Designing a minibinder against TsaB

The target is TsaB, the tRNA (adenosine(37)-N6)-threonylcarbamoyltransferase complex dimerization subunit type 1, from Candidatus Woesebacteria.

Target sequence: MKLYIDTSNSQNIKIILDEEVFETQSHKNSSQFLLSFIDESLKKKKKKIRDIKSIEVNVGPGSFTGLRVGVSVANILGYELNIPVNGVDIKTKKYLNIKYE

Starting binder sequence: MSEEEKLNEELKEAFIEAVRAVKGDVTKEEIERLAGGVDLDTLKISDALEFLKILLDVFRFLGRSGVISEEVLKEKEKVIEDEIDKLEEALQ

This is the structural model for those sequences.
């Protein structure tokens, strides 16, 4: 399953699980809220976080503080689950890159 | 600004060591990218705090999800929380 994360808008969280879109309003861009929303969305599809095999994350343009939360969550998850983020192969552990430009 | 830079430099080294204690063999450049493009040479305490809180939240989520063991979670959680406390004291 592929997870897409978009926190570019400071008042909205959007994720996509394969082709199904989940959106919610957020008063604060917080990693706790983003992670809870991912978990709820996975439960609705009767899936678990280990079923995610790749992550895509919006790196901009948009709210800097919102983007940082989404990018950091995606990178840490990708590293701990040993899965690619925006096509970066983390198996070598040489570089974990999010492209900002 | 010299004294503040010295305190920030000491706190930055402690921050880097805390991240390495949690993540393992990451380079300085990898830490910068994991944290969403921060510059460790000019890192503000508030940016380091933000990243550590995100790191803590993700590790707690991984523990609840069964991805990491409760023992691993408690170990990583303690390292992260101790560093957060140090940085919060430095701001307040």
């Amino acid at each position: 399953m592929k997870l897409y994360i978009d926190t570019s808008n400071s008042q909205n969280i959007k994720i996509i699980l394969d082709e199904e879109v989940f959106e919610t309003q957020s008063h604060k861009n917080s990693s706790q809220f983003l992670l809870s929303f991912i978990d709820e969305s996975l439960k609705k599809k009767k899936k678990k976080i280990r079923d995610i095999k790749s992550i895509e994350v919006n790196v901009g343009p948009g709210s800097f503080t919102g983007l940082r939360v989404g990018v950091s969550v995606a990178n840490i998850l990708g590293y701990e689950l040993n899965i690619p983020v925006n096509g970066v192969d983390i198996k070598t552990k040489k570089y974990l890159n999010i492209k900002y430009e | 600004m010299s004294e503040e830079e010295k305190l920030n430099e000491e706190l930055k080294e402690a921050f880097i060591e805390a991240v390495r204690a949690v993540k393992g063999d990451v380079t300085k450049e990898e830490i910068e990218r994991l944290a969403g493009g921060v510059d460790l040479d000019t890192l503000k305490i508030s940016d380091a705090l933000e990243f550590l809180k995100i790191l803590l939240d993700v590790f707690r989520f991984l523990g609840r999800s069964g991805v990491i063991s409760e023992e691993v979670l408690k170990e990583k959680e303690k390292v992260i929380e101790d560093e957060i406390d140090k940085l919060e004291e430095a701001l307040q």

All structures and binding outcomes described here are computed predictions rather than measurements.

The first step makes the substitution Glu30Gln in the binder's second helix, where the glutamate rests against target Tyr95. Predicted binding stays about where it was. The glutamine hydrogen-bonds to the backbone of target Lys91, and binder Lys23 gains a backbone hydrogen bond with target Tyr79. These contacts seem to be worth about as much as the old packing, and the starting design is retained.

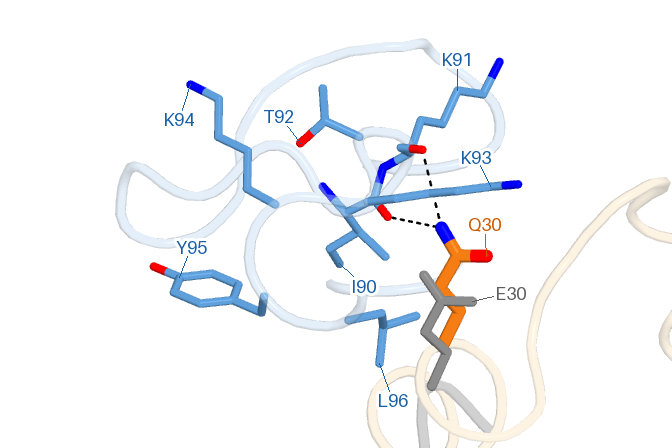
Glu30Gln near target Lys91 and Tyr95, with the old side chain in gray, the new one in orange and target residues in blue. These views use one predicted model apiece and draw its polar contacts as dashes; the discussion ignores those that don't recur across predictions.

The next step is Arg33Ser/Leu34Phe/Leu62Glu. In the second helix, Arg33 touches target Asn75, Tyr95 and Asn97, and Leu34 touches target Ser72 and Asn75. In the third, Leu62 lies against target Glu80. This binder is predicted to underperform the starting design. Ser33 keeps the arginine's contacts, and Phe34 meets target Asn75, Ile76, Tyr79 and Tyr95. Glu62 puts a negative charge beside target Glu80, a plausible cost that cannot be separated from the other changes.

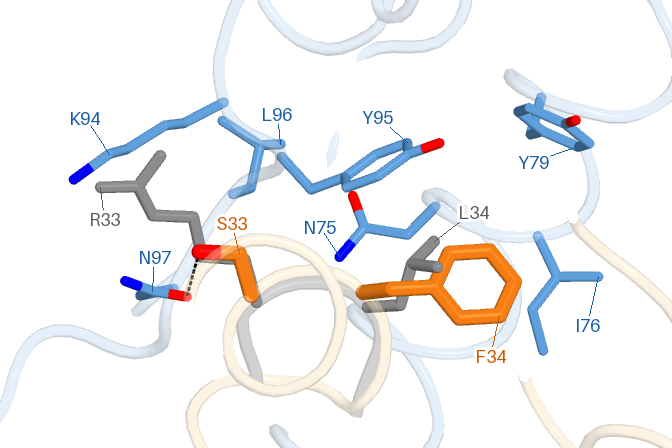
Arg33Ser and Leu34Phe with target Asn75, Ile76, Tyr79, Tyr95 and Asn97.

Glu50Asp shortens a third-helix side chain that forms a salt bridge with target Arg68. Taken on its own, it appears neutral for predicted binding and is not kept. Aspartate makes the same salt bridge, which suggests that either length of acid can reach the flexible arginine.

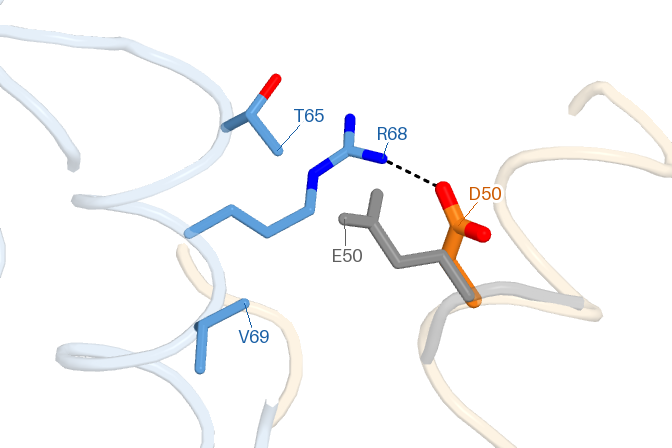
Glu50Asp with target Thr65, Arg68 and Val69.

Glu30Phe/Asp57Thr/Val67Lys changes three parts of the binder. Glu30 touches target Tyr95, the third-helix Asp57 hydrogen-bonds to target Ser31 and Gln32, and the loop residue Val67 lies against target Arg50 and Leu81. The result is likely a looser binder than the starting design, according to the prediction. Phe30 meets target Tyr79 and Tyr95, and Thr57 keeps the hydrogen bond to target Ser31 but not to Gln32. Lys67 loses both packing and a backbone hydrogen bond with target Arg50, perhaps through charge repulsion, while binder Arg33 loses its bond to target Asn75.

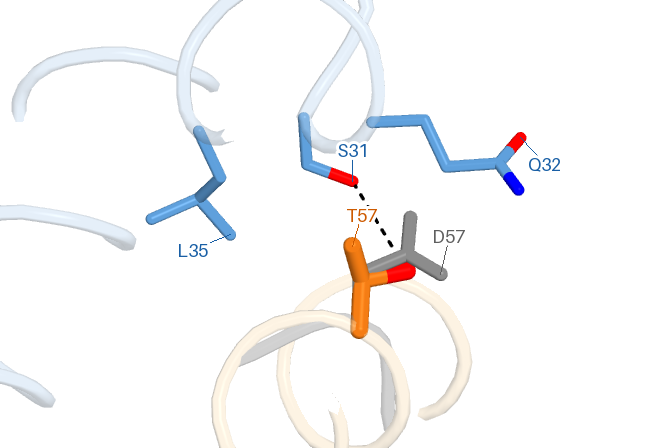
Asp57Thr with target Ser31, Gln32 and Leu35.

In Leu34Ser/Gly36Leu/Val58Ile, the original Leu34 contacts target Ser72 and Asn75, and the loop residue Gly36 only grazes the target. Val58, on the third helix, sits among the hydrophobic target residues Leu35, Val73, Ile76 and Leu77. The computed verdict is that binding worsens. Ser34 and Leu36 make little contact, Ile58 no longer meets target Leu77, and binder Arg33 loses its bond to target Asn75. Either the smaller side chain at 34 or a poorer fit at 58 could contribute.

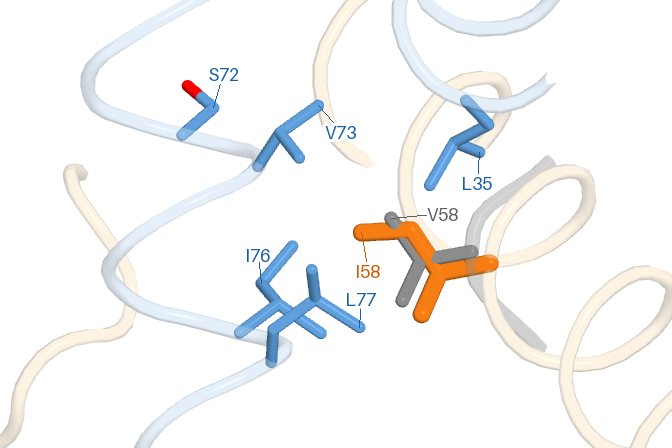
Val58Ile with target Leu35, Val73, Ile76 and Leu77.

Lys23Phe replaces a first-helix lysine that leans on target Tyr79 and forms a salt bridge with target Glu80. With this substitution, predicted binding goes up. The phenylalanine lies against target Ile76, Tyr79 and Glu80, and covering this largely nonpolar surface probably repays the loss of the salt bridge. The variant becomes the best design so far, and the following steps build on it.

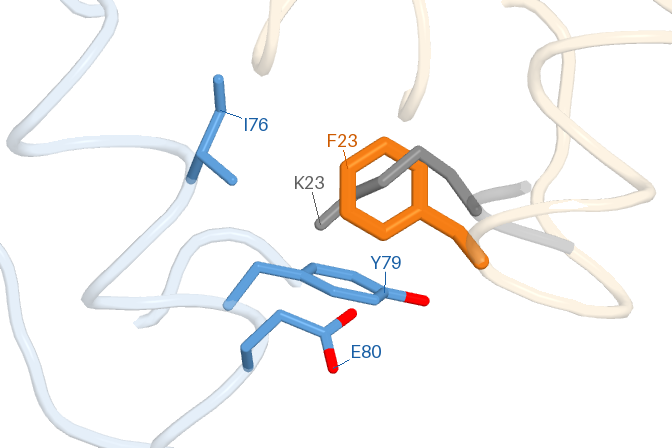
Lys23Phe with target Ile76, Tyr79 and Glu80.

Glu29Tyr/Glu30Gln/Leu34Tyr alters the second helix. In the current design, Glu29 has no lasting target contact, Glu30 brushes target Lys91, and Leu34 rests on target Asn75 and Tyr79. The binder bearing these substitutions is predicted to fall behind the best design so far. Tyr29 only grazes target Tyr95, Gln30 bonds to the backbone of target Lys91, and Tyr34 meets target Tyr79, Ile90 and Tyr95, hydrogen-bonding to the Ile90 backbone. These seemingly useful contacts do not explain the decline.

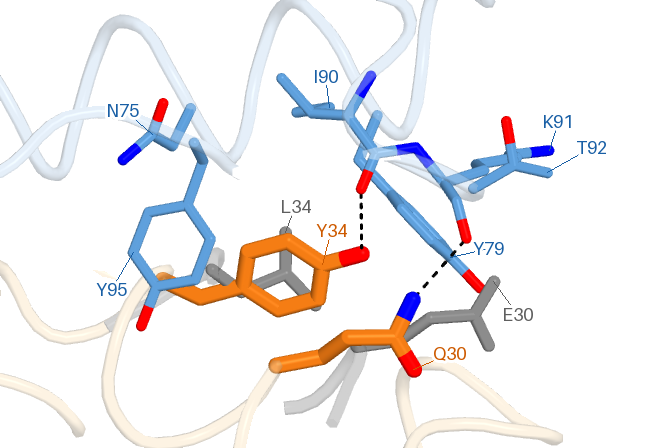
Leu34Tyr and Glu30Gln with target Tyr79, Ile90, Lys91 and Tyr95.

Next comes Glu32Asp/Val58Ala/Val67Thr. Glu32, in the second helix, has no regular partner, Val58 occupies the hydrophobic patch around target Ile76, and Val67 touches target Arg50 and Leu81. Taken together, the substitutions appear to disfavor binding in the prediction. Asp32 remains unengaged, Ala58 reaches only target Ile76, and Thr67 keeps target Arg50 but loses Leu81. Reduced nonpolar packing is a likely cause, even though binder Leu62 gains contact with target Leu77.

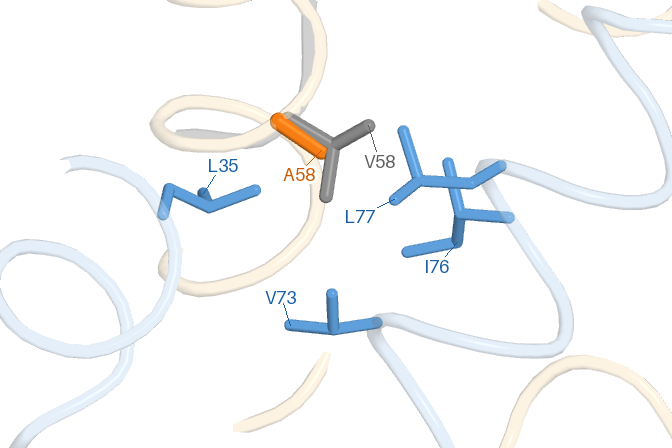
Val58Ala with target Leu35, Val73, Ile76 and Leu77.

Leu55Lys replaces a third-helix leucine that sits against target Ile76. It is predicted to make a far looser binder than the best design so far. The lysine still touches Ile76, and binder Gly66 gains a backbone hydrogen bond to target Arg50. However, binder Phe23 loses target Glu80, and binder Val26 and Leu34 lose target Tyr79. A charge in this nonpolar setting probably disturbs the packing well beyond its own position.

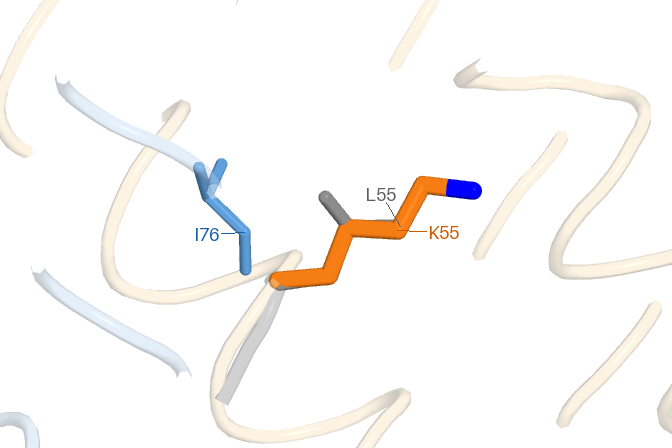
Leu55Lys with target Ile76.

Glu29Lys/Gly36Gln/Gly37Glu changes the unpartnered Glu29 and two loop glycines, with Gly36 skimming target Asn75 and Ile98, and Gly37 skimming target Asn97. The verdict on predicted binding is that it holds about steady, so the substitutions are not kept. Lys29 finds no partner, Gln36 rests on target Val71, and Glu37 forms a salt bridge with target Arg68. The cost of replacing glycines in a loop may offset these gains.

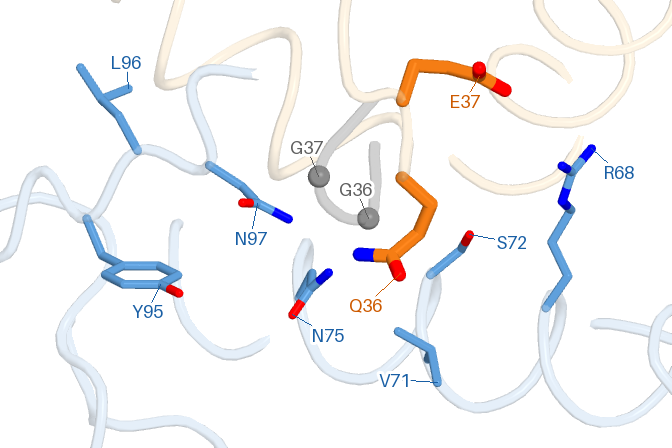
Gly36Gln and Gly37Glu with target Arg68, Val71, Asn75 and Asn97.

In Glu30Gln/Asp47Glu/Val58Thr, the original Glu30 brushes target Lys91, the third-helix Asp47 pairs with target Arg68, and Val58 contacts target Leu35, Val73, Ile76 and Leu77. Predicted binding goes up, and all three substitutions are carried forward in the new best design so far. Gln30 hydrogen-bonds to the backbone of target Ile90 and Lys91, Glu47 keeps the salt bridge, and Thr58, similar in shape to valine, retains all its partners except Val73. Binder Phe23 also gains a backbone hydrogen bond with target Tyr79, and binder Leu62 reaches target Leu77. A small adjustment of the whole fit may be responsible, but no single substitution can be credited, and Glu30Gln alone is neutral in the starting design.

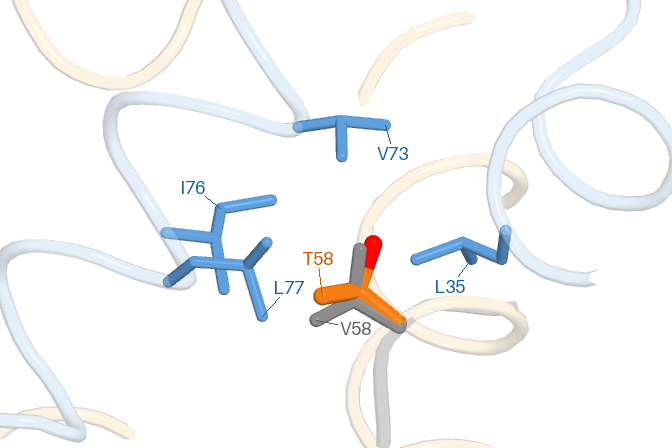
Val58Thr with target Leu35, Val73, Ile76 and Leu77.

Gln30His/Phe59Val/Leu62Glu replaces that backbone-bonded glutamine and two third-helix residues: Phe59, against target Ile76 and Glu80, and Leu62, against target Leu77 and Glu80. This binder is predicted to underperform the best design so far. His30 keeps the bond to target Ile90, but Val59 loses steady contact and Glu62 again brings a like charge to target Glu80. Binder Asp57 also loses its bond to target Gln32. Lost packing and repulsion probably outweigh a new salt bridge from binder Lys76 to target Glu80.

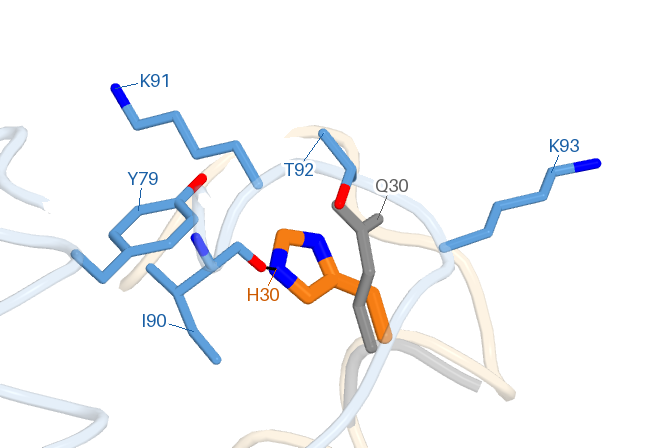
Gln30His with target Tyr79, Ile90 and Lys91.

Leu55His changes the binder leucine that rests on target Ile76. Taken on its own, it appears to disfavor predicted binding strongly. Histidine keeps the Ile76 contact, yet binder Phe23 again loses target Glu80, and binder Val26 and Leu34 lose target Tyr79. Histidine is usually uncharged, so the resemblance to lysine suggests that polarity or unsuitable shape is enough to upset this site.

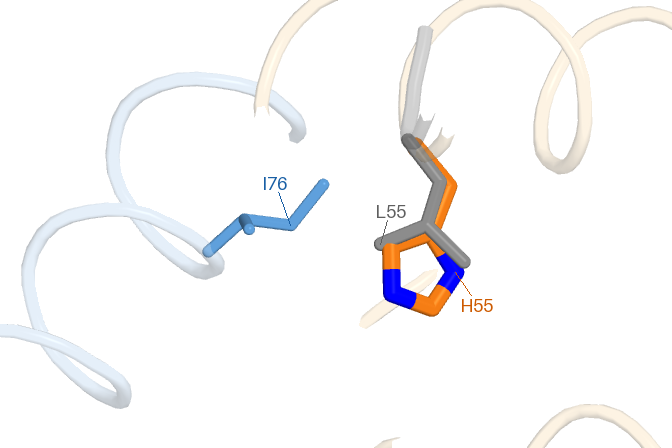
Leu55His with target Ile76.

Gly36Leu/Val38Arg/Val67Glu involves only loop positions. Gly36 grazes target Val71 and Ser72, Val38 grazes target Arg68, and Val67 lies against target Arg50 and Leu81. The modelled result is a looser binder than the best design so far. Leu36 meets target Arg68, Val71 and Ser72, while Arg38 bonds to target Tyr100 but sits near the positive Arg68. Glu67 touches target Ile49 and forms a salt bridge with Arg50, giving up Leu81 and the backbone bond to Arg50. Binder Phe23 loses its bond to target Tyr79. Repulsion and lost backbone bonds may outweigh the additions.

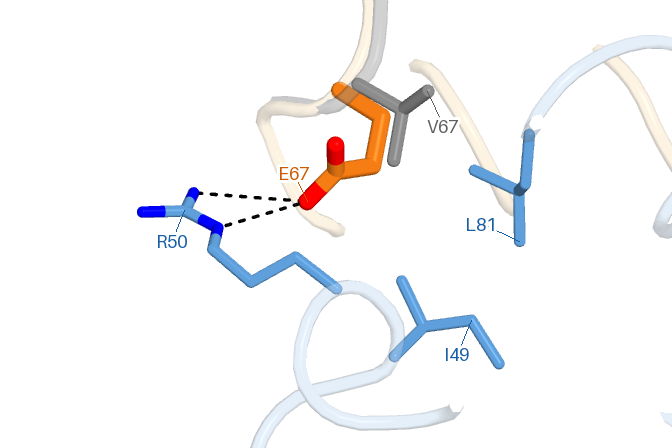
Val67Glu with target Ile49, Arg50 and Leu81.

The next step is Asp25Tyr/Phe59Arg/Phe61Lys. The loop residue Asp25 has no lasting partner, Phe59 touches target Ile76 and Glu80, and the third-helix Phe61 covers target Leu35, Asp39, Ile49 and Leu77. The computed verdict is that binding worsens greatly. Tyr25 stays unengaged, while Arg59 and Lys61 form salt bridges with target Glu80 and Asp39, respectively. Position 59 loses target Ile76, position 61 loses target Ile49 and Leu77, and binder Phe23 loses target Ile76 and Glu80. Charge pairs seem a poor replacement for this aromatic packing.

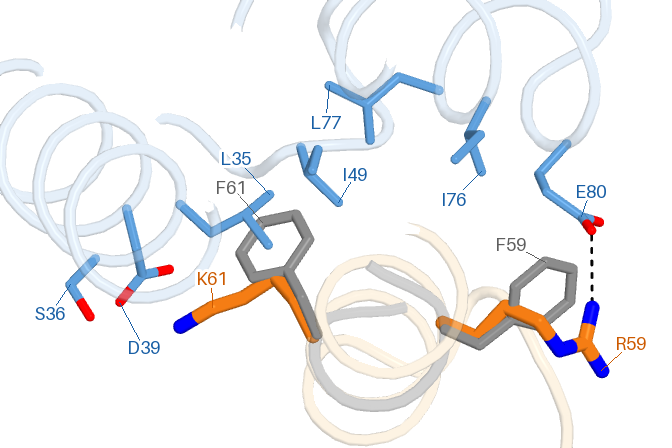
Phe61Lys and Phe59Arg with target Leu35, Asp39, Ile49, Ile76, Leu77 and Glu80.

Asp25Lys reverses the charge of the same loop aspartate, which makes no steady target contact. The binder bearing it is predicted to perform like the best design so far, and it is not adopted. The lysine only brushes target Tyr79, so the position is probably too peripheral for its charge to matter much.

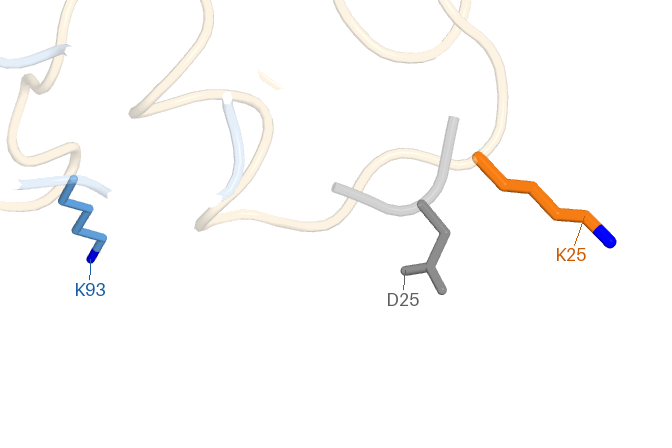
Asp25Lys with target Lys93.

Val26Gln/Phe51Leu/Leu55Ile replaces a loop valine lying on target Tyr79 and two third-helix residues lying on target Ile76. Together, the substitutions appear to disfavor modelled binding. Gln26 contacts target Lys93 and Tyr95 instead, Leu51 turns to target Arg68, and Ile55 stays on Ile76. Binder Gln30 and Leu34 gain contacts with target Lys93 and Tyr95, but binder Phe23, Leu34 and Phe59 lose target Glu80, Tyr79 and Ile76, respectively. The likely cost is a shift of packing away from the target helix that carries Ile76.

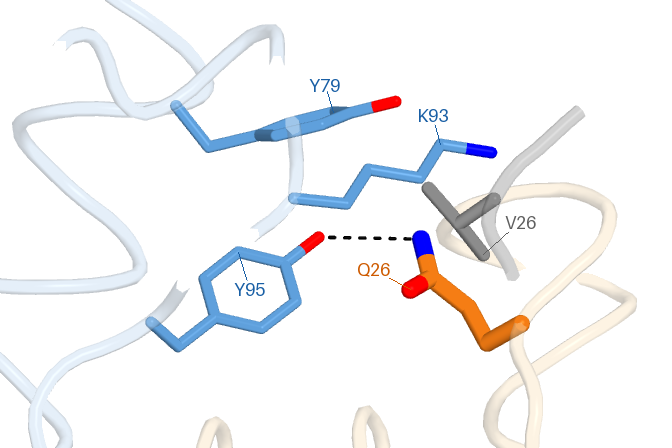
Val26Gln with target Tyr79, Lys93 and Tyr95.

Asp57Ala removes a third-helix carboxylate from a residue that hydrogen-bonds to target Ser31 and Gln32. The binder is expected to be neither tighter nor looser than the best design so far, which is retained. Alanine makes only glancing contact with target Ser31, Gln32 and Leu35. The hydrogen bonds apparently add little, perhaps because water satisfies these groups equally well.

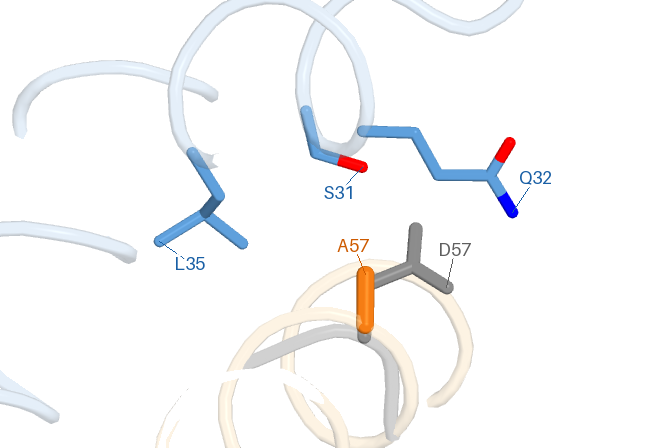
Asp57Ala with target Ser31, Gln32 and Leu35.

In Asp25Tyr/Val38Tyr/Thr58Phe, the original Asp25 is unpartnered, Val38 grazes target Arg68, and Thr58 sits against target Leu35, Ile76 and Leu77. Predicted binding goes down sharply. Tyr25 brushes target Tyr79, Tyr38 hydrogen-bonds to target Arg68, and Phe58 adds target Glu80 to its partners. Binder Leu34 gains target Ile76 as binder Phe59 loses it, and binder Phe23 and Asp57 lose hydrogen bonds to target Tyr79 and Gln32. The large ring at 58 may crowd the interface, although its effect is not isolated.

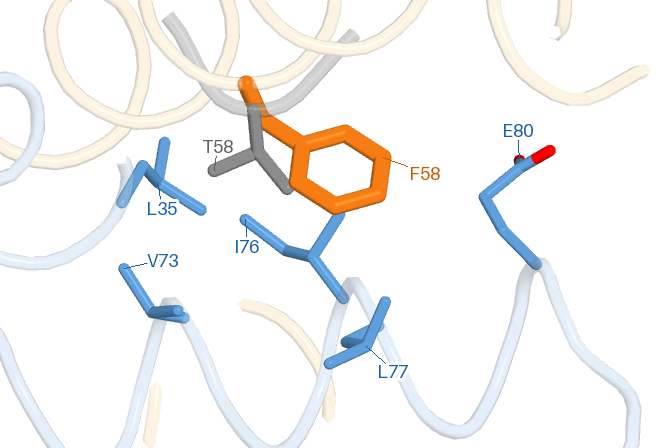
Thr58Phe with target Leu35, Val73, Ile76, Leu77 and Glu80.

The best design overall carries Lys23Phe/Glu30Gln/Asp47Glu/Val58Thr. It is predicted to bind far better than the starting design, and its interface is modelled with confidence.

Final binder sequence: MSEEEKLNEELKEAFIEAVRAVFGDVTKEQIERLAGGVDLDTLKISEALEFLKILLDTFRFLGRSGVISEEVLKEKEKVIEDEIDKLEEALQ

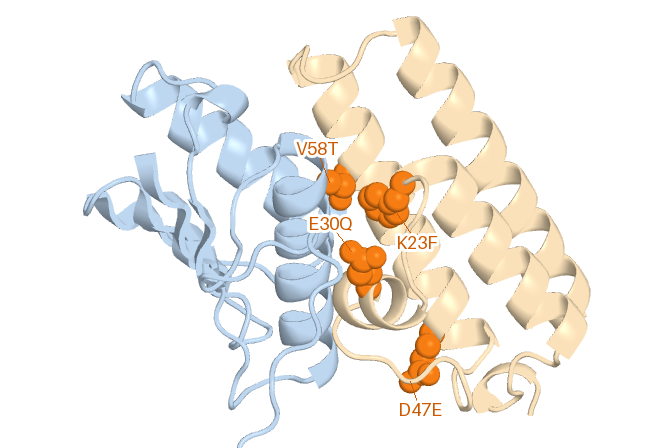
The final complex, with the target in pale blue, the binder in pale orange and the side chains that differ from the start as orange spheres.

The predictions favor a binder that covers target Ile76, Leu77 and Tyr79, together with nearby Leu35 and Ile49, with mostly nonpolar side chains. The clearest evidence supports phenylalanine at binder position 23 and leucine at 55. Combined substitutions suggest, less directly, keeping aromatic rings at 51, 59 and 61, leucines at 34 and 62, and valines at 26 and 67. Position 58 seems to suit a small branched side chain, valine or threonine. Binder Ile54 also lies in the interface but is untested.

Around this core, the favored design offers a glutamine at 30 to the backbone of target Ile90 and Lys91, and an acid at 47 to target Arg68. Its polar edges appear more forgiving, since single substitutions at binder positions 25, 30, 50 and 57 change predicted binding little. The predictions argue against lysine or histidine at 55 and, more tentatively, against changing the size of residue 58, placing like charges beside target Glu80, Arg68 or Arg50, and trading the core's nonpolar packing for salt bridges.